# Designing a minibinder against cytidine deaminase

The target is cytidine deaminase from Mollicutes.

Target sequence: MSKLNQEEVYAELKKLKENAYVPYSKFKVSCIIYLKNGIKVFGVNVENAAYNPTICAERTALSQLITQGYNKNDIEMIALYTDSNKFGSPCGTCRQTLSELVFENQSIWVYNNKEFLGCYTVKDFLPYSFSFENLT

Starting binder sequence: SPIYGALKRLFAPDADDSTVRELAEELDNEEFYYVVVYAYEAAEELYAKGRLSAAEREQKLRLIQALRLARLAVLERQQ

Folding the sequences together gives this model.
Amino acid sequence: MSKLNQEEVYAELKKLKENAYVPYSKFKVSCIIYLKNGIKVFGVNVENAAYNPTICAERTALSQLITQGYNKNDIEMIALYTDSNKFGSPCGTCRQTLSELVFENQSIWVYNNKEFLGCYTVKDFLPYSFSFENLT
Amino acid sequence: SPIYGALKRLFAPDADDSTVRELAEELDNEEFYYVVVYAYEAAEELYAKGRLSAAEREQKLRLIQALRLARLAVLERQQ
């Protein structure tokens, strides 16, 4: 497996995010799944105005991973970029999809619009940041 | 958090188009992204758990759609 360089990963994520379809939020997210065999699987967020949810970058990438015939055993690292100037994290739906399709201890490299924020695991993102039950 | 506060406003029983217009003006781009994503997740989860009726779920989904549309108008005015 080729070495992964933090600055090179950042450059790739920033180039990829420009493909995001975000007319409603202008908030771009990109995700690259780096496979052990050297293949890269790409995802960006795709918004819409319909009832159905926005397709997040992580889900886009994970759907392609599966479509291309790979699974969690093939993943070396997952890289996530958000257009935040603070800490951005996977959304709840993306956390559930990650939990289904990826090992809990899988490394995720997180970037924002300024810098590399750190290496996390899928498990670090599994809890929601709020309870929805208090909304009603 | 501004995200949680917005969610509480959207899920209030009396939330309406004025709620939507206010939120579309108040939220920044990052906040808006997370509010829309989490609002959809909340509507589906609360419905699945029996905390929203089918009619209530439909009403919240309509407000989320309206919020996206209201946001386009706000962004166009900022050009």
């Amino acid at each position: 497996m080729s070495k992964l360089n933090q600055e090179e990963v950042y450059a790739e994520l920033k180039k990829l995010k420009e493909n995001a379809y975000v007319p409603y939020s202008k908030f771009k997210v990109s995700c690259i799944i780096y496979l052990k065999n050297g293949i890269k699987v790409f995802g960006v967020n795709v918004e819409n105005a319909a009832y159905n949810p926005t397709i997040c970058a992580e889900r886009t990438a994970l759907s392609q991973l599966i479509t291309q015939g790979y699974n969690k055993n093939d993943i070396e690292m997952i890289a996530l970029y958000t257009d935040s100037n603070k800490f951005g994290s996977p959304c709840g739906t993306c956390r559930q999809t990650l939990s289904e399709l990826v090992f809990e201890n899988q490394s995720i490299w997180v970037y924002n619009n300024k810098e590399f924020l750190g290496c996390y695991t899928v498990k670090d993102f599994l809890p929601y940041s709020f309870s929805f039950e208090n909304l009603t | 958090s501004p995200i949680y506060g917005a969610l509480k406003r959207l899920f209030a029983p009396d939330a309406d188009d004025s709620t939507v217009r206010e939120l579309a003006e108040e939220l920044d781009n990052e906040e808006f992204y997370y509010v829309v994503v989490y609002a959809y997740e909340a509507a589906e989860e609360l419905y699945a758990k029996g905390r929203l009726s089918a009619a209530e779920r439909e009403q919240k989904l309509r407000l989320i759609q309206a919020l996206r549309l209201a946001r386009l108008a706000v962004l166009e005015r900022q050009q």

Every structure and binding outcome here is a prediction from a modeled interface, not a measurement.

## Binder helices 1 and 3

What does Y4E do in the binder's first helix?

Result: Predicted binding is about the same, so the starting design remains the current lead. Binder Tyr4 lies against target Phe130 and Leu135, while glutamate keeps only Phe130. Binder Leu7 and Phe11 also cover Leu135, which may make the ring dispensable.

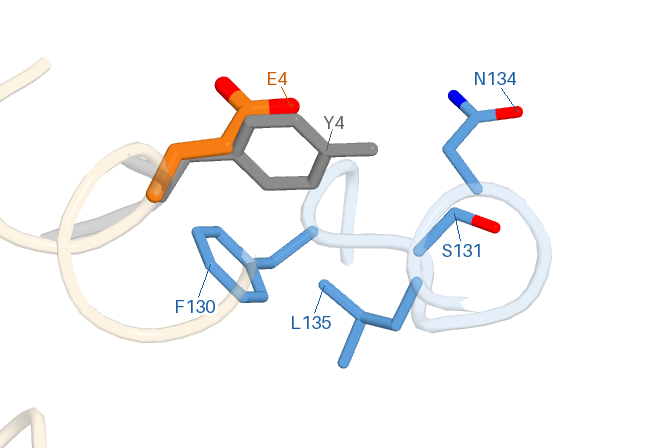
Y4E beside target Phe130 and Leu135, with the old side chain gray, the new one orange and target residues blue. Here and below, any dashes link polar atoms that lie close in one sampled model; the text counts only contacts that most of the models share.

How does V37M in helix 3 fare?

Result: The calculation has no clear preference, and valine stays. Binder Val37 touches target Cys91. The longer methionine also reaches target Thr54, but a salt bridge to target Glu133 and a hydrogen bond to target Tyr51 disappear elsewhere, possibly offsetting the extra contact.

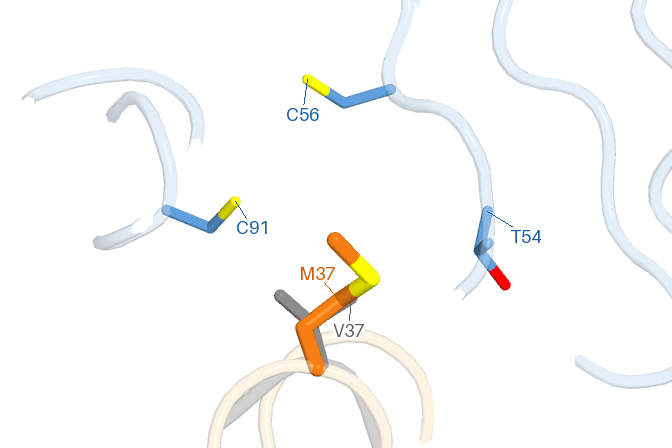
V37M with target Thr54, Cys56 and Cys91.

What happens when Y38F removes a hydroxyl from helix 3?

Result: Predicted binding holds level, and the current lead stands. Both rings meet target Phe130 and Phe132, with phenylalanine exchanging target Cys91 for Thr93. The hydroxyl appears unnecessary for this aromatic contact.

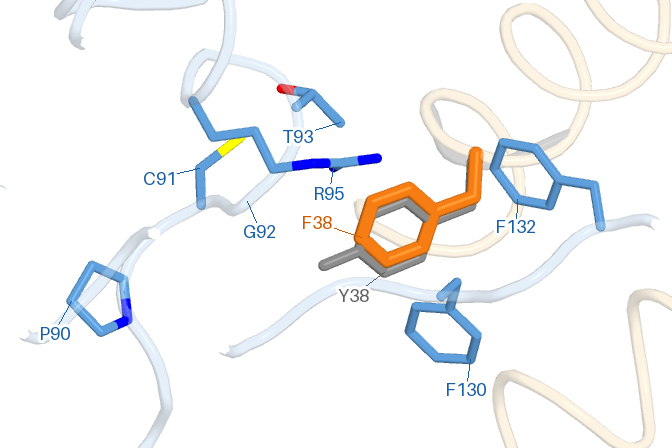
Y38F among target Cys91, Thr93, Phe130 and Phe132.

What is the effect of E30L, early in helix 3?

Result: It is predicted to weaken binding and is dropped. Binder Glu30 rests against target Phe27 and Ser84 and forms a hydrogen bond with the serine. Leucine keeps Phe27 and meets target Lys86, but loses Ser84. Its side chain cannot form hydrogen bonds, a plausible reason for the decline.

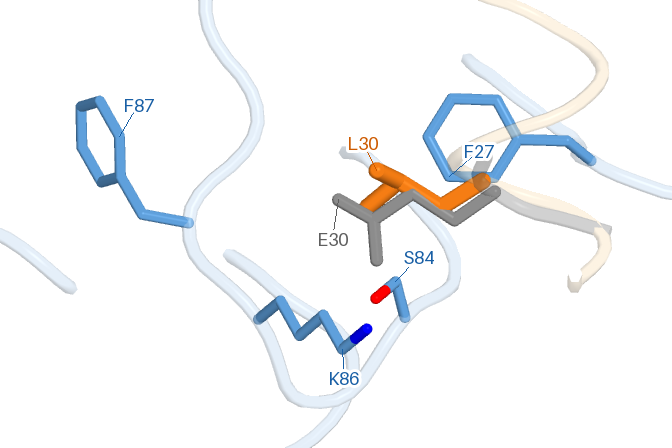
E30L with target Phe27, Ser84 and Lys86.

## Around target Tyr24 and Phe130

How does L72F, which adds a ring to helix 4, compare?

Result: The calculation rates it about equal to the current lead, so leucine remains. Either side chain sits against target Pro23 and Tyr24, and the larger one finds no new partner.

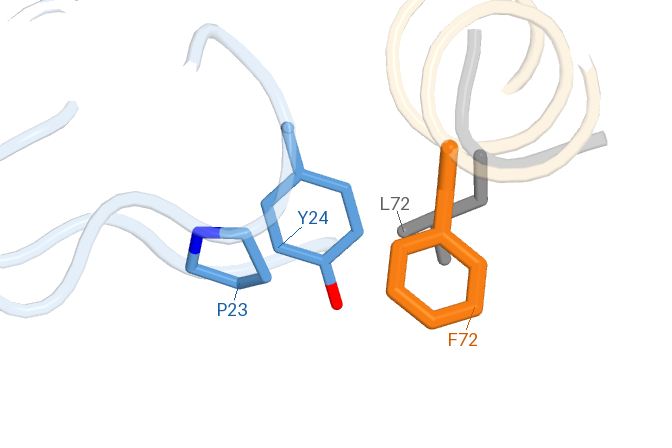
L72F beside target Pro23 and Tyr24.

What does S1Q do at the binder's N terminus?

Result: Little changes in predicted binding, and serine is kept. Binder Ser1 only grazes target Phe130, whereas glutamine settles against it. Chain ends are often mobile, which may limit the value of a contact there.

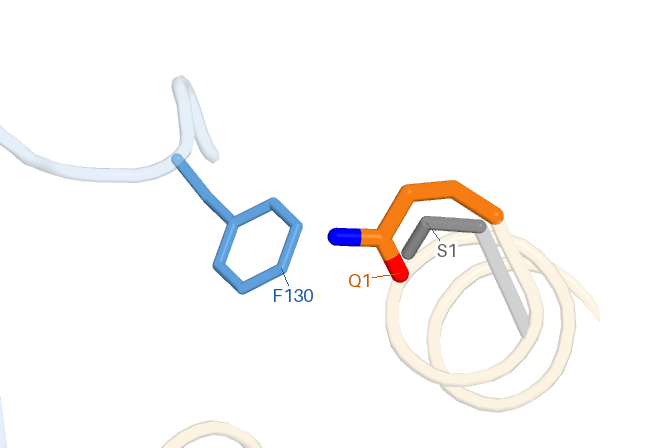
S1Q next to target Phe130.

What follows from R68F in helix 4?

Result: The variant is neither favored nor disfavored by the calculation and is not adopted. Binder Arg68 leans on target Tyr24 and donates hydrogen bonds to the backbone of target Asn48 and Ala50. Phenylalanine gives up those bonds and lies against target Tyr24, Asn48 and Ala49. Nonpolar contact seems able to stand in for the polar links.

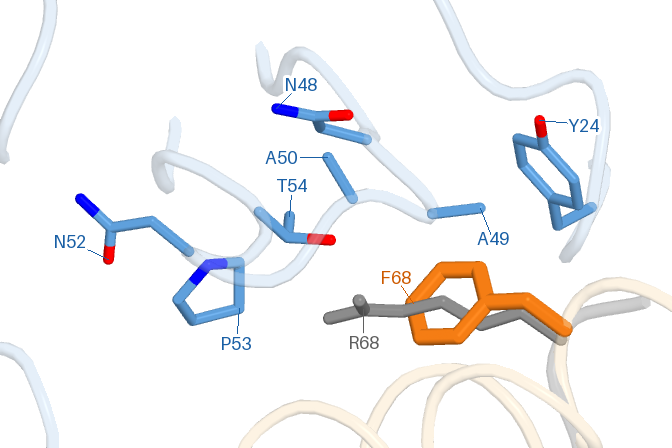
R68F with target Tyr24, Asn48, Ala49 and Ala50.

How does R71V, one helical turn along, fare?

Result: It is disfavored by the calculation, so arginine stays. Both side chains only brush target Tyr24, and direct contacts do not explain the difference. Loss of the positive charge may matter, as may valine's poor fit to helices.

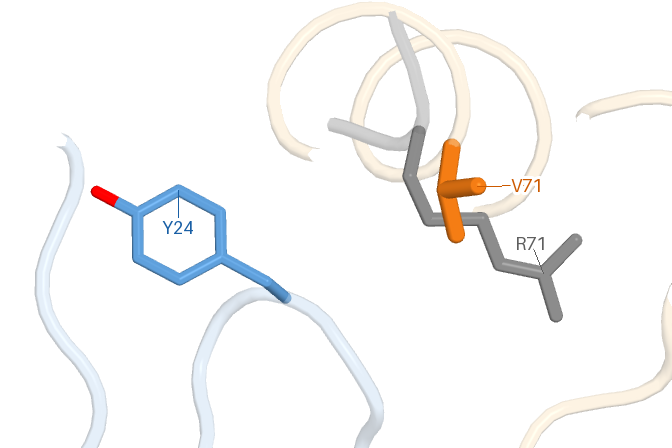
R71V near target Tyr24.

## Binder helix 3 and the interface edges

What does R51K do in the loop after helix 3?

Result: Predicted binding is essentially unchanged, as is the current lead. Binder Arg51 forms a salt bridge with target Glu133, and lysine, also positively charged, preserves it.

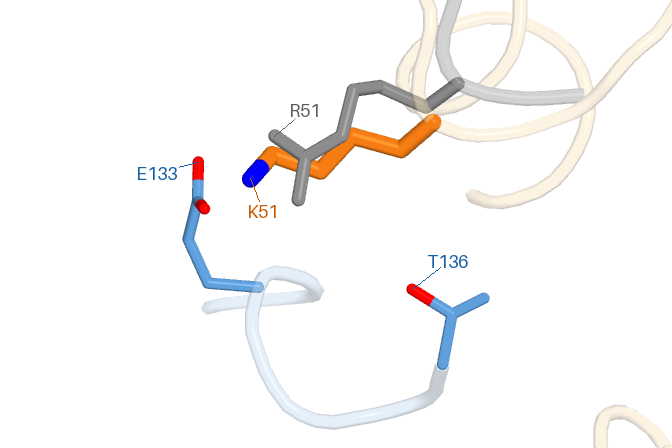
R51K with target Glu133 and Thr136.

What happens when V37I adds a carbon in helix 3?

Result: The calculation finds little difference, and valine is retained. Isoleucine loses the contact with target Cys91 and scarcely reaches target Thr54. The salt bridges from binder Lys49 and Arg51 to target Glu133 also vanish, suggesting that neither they nor this Cys91 contact are decisive.

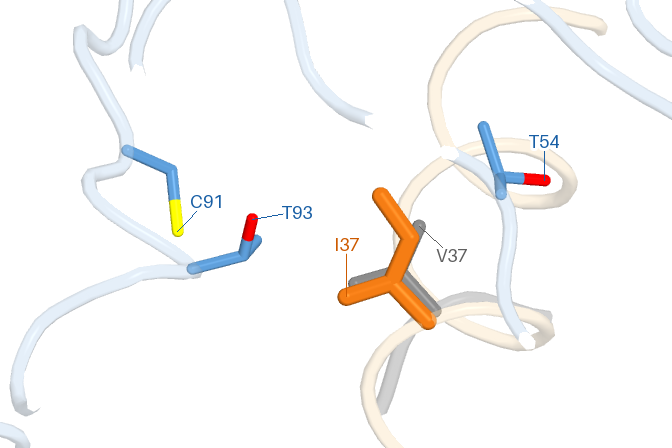
V37I near target Thr54, Cys91 and Thr93.

How does Y38P, in the middle of helix 3, compare?

Result: The substitution is predicted to weaken binding and is discarded. Proline keeps target Phe132 but loses target Cys91 and Phe130, while binder Glu41 loses its hydrogen bond to the backbone of target Thr93. Since phenylalanine is tolerated here, the likely costs are the missing ring and proline's disturbance of the helix.

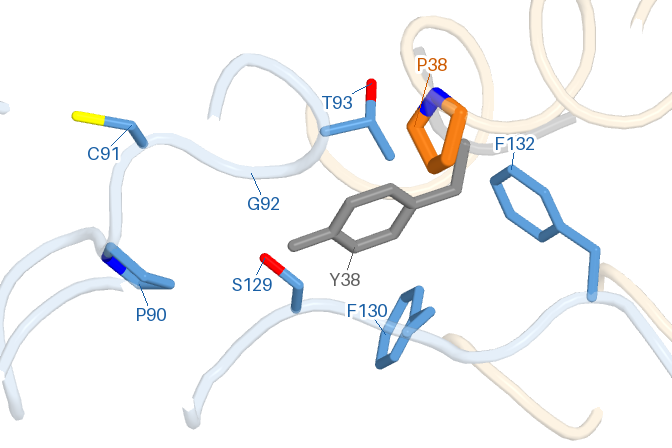
Y38P with target Cys91, Thr93, Phe130 and Phe132.

What is the effect of R71K in helix 4?

Result: Predicted binding stays about level, so the current lead is unchanged. Where arginine hardly meets target Tyr24, lysine forms a hydrogen bond to its backbone, without evident benefit. Set beside R71V, this suggests that a long, positive side chain suits the position.

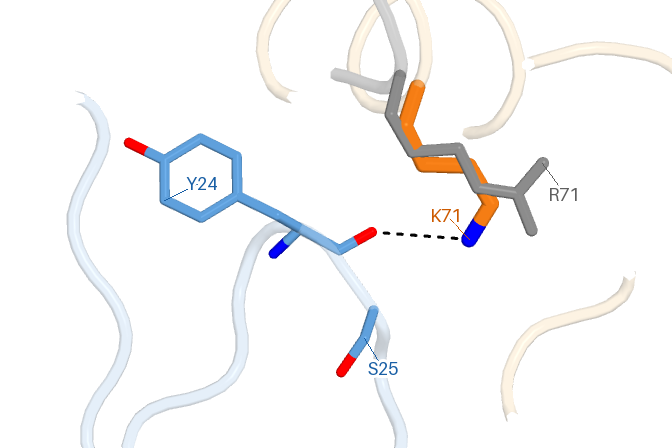
R71K beside target Tyr24 and Ser25.

What does L46H do late in helix 3?

Result: The calculation is indifferent, and leucine stays. Histidine preserves leucine's contact with target Phe132 and adds a hydrogen bond to its backbone. That bond may only repay the cost of taking a polar ring out of water.

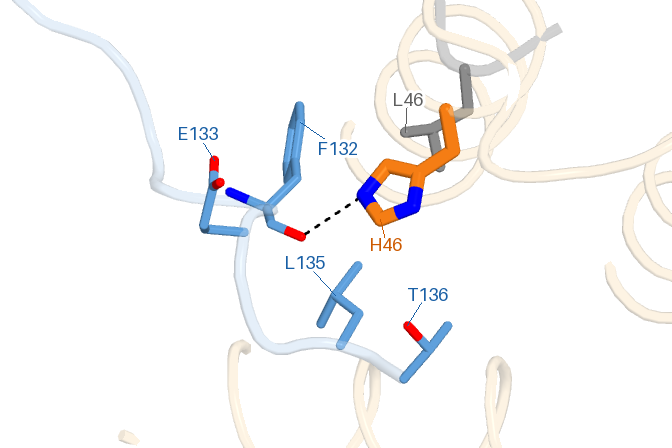
L46H with target Phe132, Glu133 and Leu135.

How does L46I fare at the same position?

Result: Predicted binding is again similar, and the substitution is not kept. Isoleucine extends the contact from target Phe132 alone to target Leu135 and Thr136 as well. These end the target chain and may be too mobile to reward extra coverage.

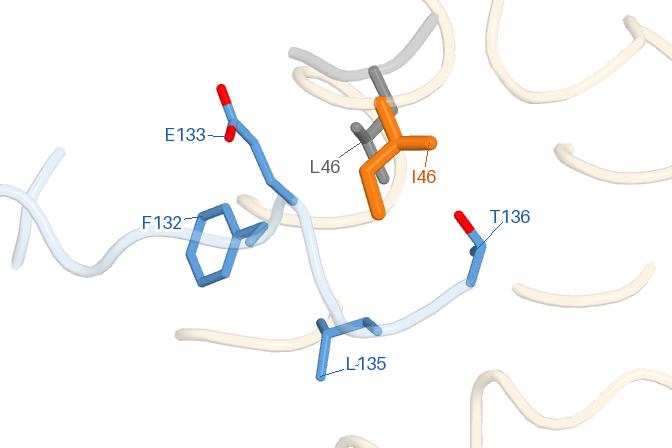
L46I with target Phe132, Leu135 and Thr136.

## Binder helix 4 and the target loop around Tyr51

What happens with R68M in helix 4?

Result: It is predicted to strengthen binding and becomes the current lead. Methionine gives up arginine's hydrogen bonds to the target backbone, keeps target Tyr24 and gains target Ala49 and Pro53. Binder Val36 and Val37 also gain contacts, with target Pro53 and Thr54 respectively.

Phenylalanine at position 68 brings no predicted gain, so removing the charge does not seem sufficient. A flexible, nonpolar chain probably fits this surface better than a rigid ring, which does not engage Pro53.

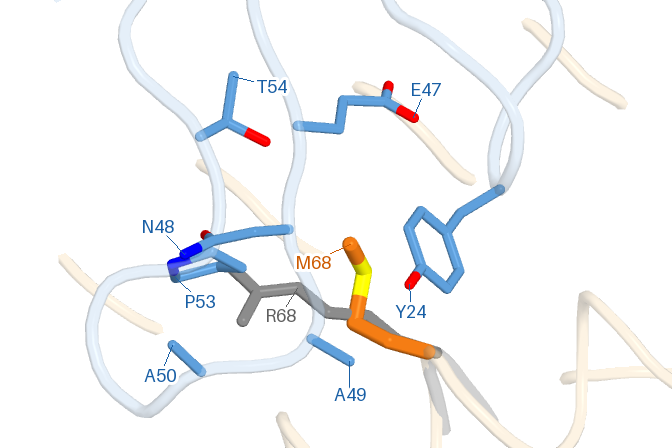
R68M among target Tyr24, Ala49, Ala50 and Pro53.

With Met68 in place, what does L61V do?

Result: The calculation disfavors it, and the current lead keeps leucine. Binder Leu61, in helix 4, rests against target Tyr51, whereas valine makes no lasting contact with the target. The shorter side chain apparently cannot span the gap to the ring.

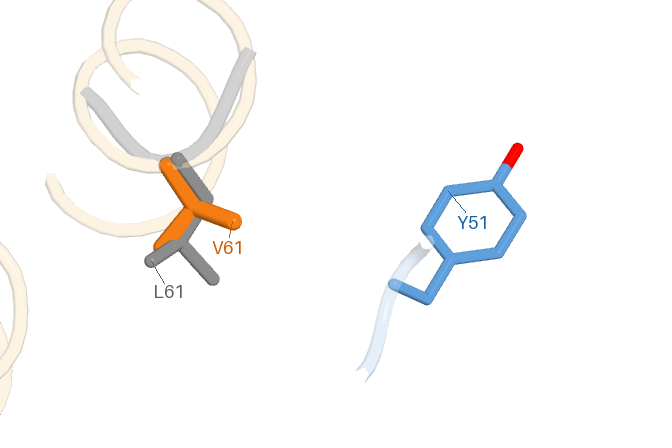
L61V beside target Tyr51.

How does Q65P, within helix 4, compare?

Result: The variant is favored by the calculation, so the current lead now carries Q65P+R68M. Binder Gln65 donates a hydrogen bond to the backbone of target Ala49. Proline instead nestles against target Ala49, Ala50 and Tyr51, and binder Glu58 regains its contact and hydrogen bond with that tyrosine.

Proline usually strains a helix. Here the fit of its compact ring against the target loop may outweigh that cost.

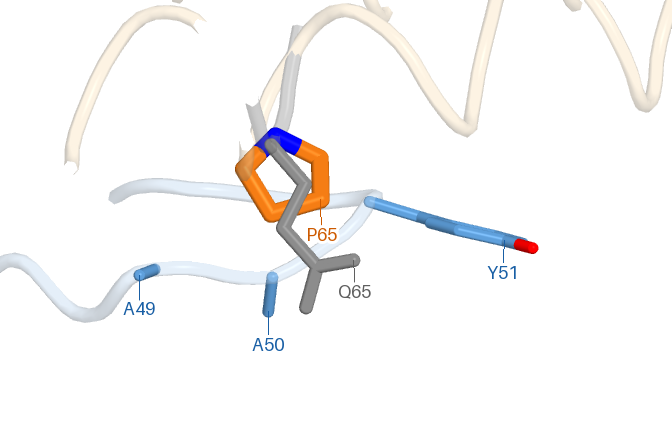
Q65P with target Ala49, Ala50 and Tyr51.

## Near target Thr93 and Tyr24

What follows when E41D shortens an acidic side chain in helix 3?

Result: Binding is predicted to weaken, so glutamate stays. Both acids touch target Phe132 and form a hydrogen bond to the backbone of target Thr93, but aspartate lies against Thr93 in place of target Gly92. Because the charge and the bond survive, glutamate's advantage may lie in reach and geometry.

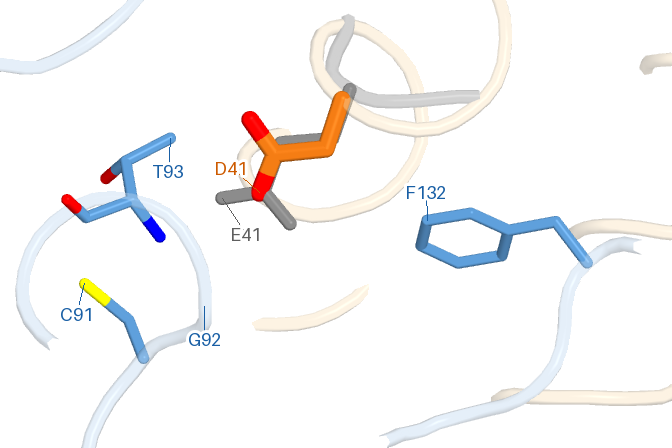
E41D with target Gly92, Thr93 and Phe132.

What does R71M do in helix 4?

Result: It is disfavored by the calculation and is not carried forward. Like arginine, methionine only skims target Tyr24, so its own contacts offer no explanation, though binder Leu72 loses target Pro23. With lysine tolerated and valine disfavored, positive charge or polarity seems to matter more than length alone.

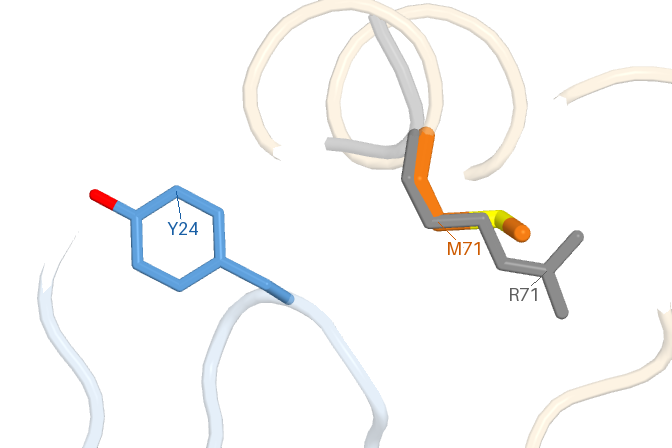
R71M near target Tyr24.

## The whole interface

The best design overall is Q65P+R68M. The calculation favors it over the starting design by a large margin, and its interface is modeled with confidence.

Final binder sequence: SPIYGALKRLFAPDADDSTVRELAEELDNEEFYYVVVYAYEAAEELYAKGRLSAAEREQKLRLIPALMLARLAVLERQQ

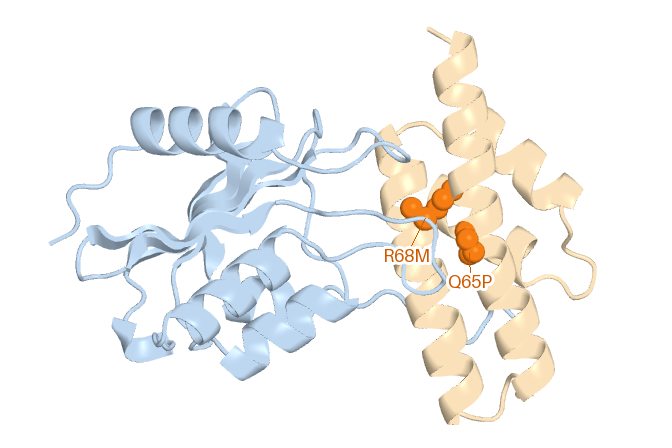
The final complex, with the target pale blue, the binder pale orange and the side chains changed by Q65P+R68M as orange spheres.

The predictions favor closely fitted nonpolar side chains where binder helix 4 meets target Tyr24 and the target loop from Asn48 to Pro53. That means flexible methionine at binder position 68, compact proline at 65 and leucine's reach at 61. Both predicted gains exchange hydrogen bonds to the target backbone for this kind of fit.

On binder helix 3, they favor glutamate at 30 for target Ser84, an aromatic ring at 38 for target Phe130 and Phe132, and glutamate at 41 for target Gly92 and Thr93. On helix 4, position 71 does best with arginine or lysine despite its limited contact. Binder positions 1, 4, 37, 46, 51 and 72 accept the substitutions tried without predicted gain.

The predictions argue against shortening binder Leu61 or Glu41, replacing Glu30 or Arg71 with a nonpolar residue, and putting proline in place of the ring at position 38.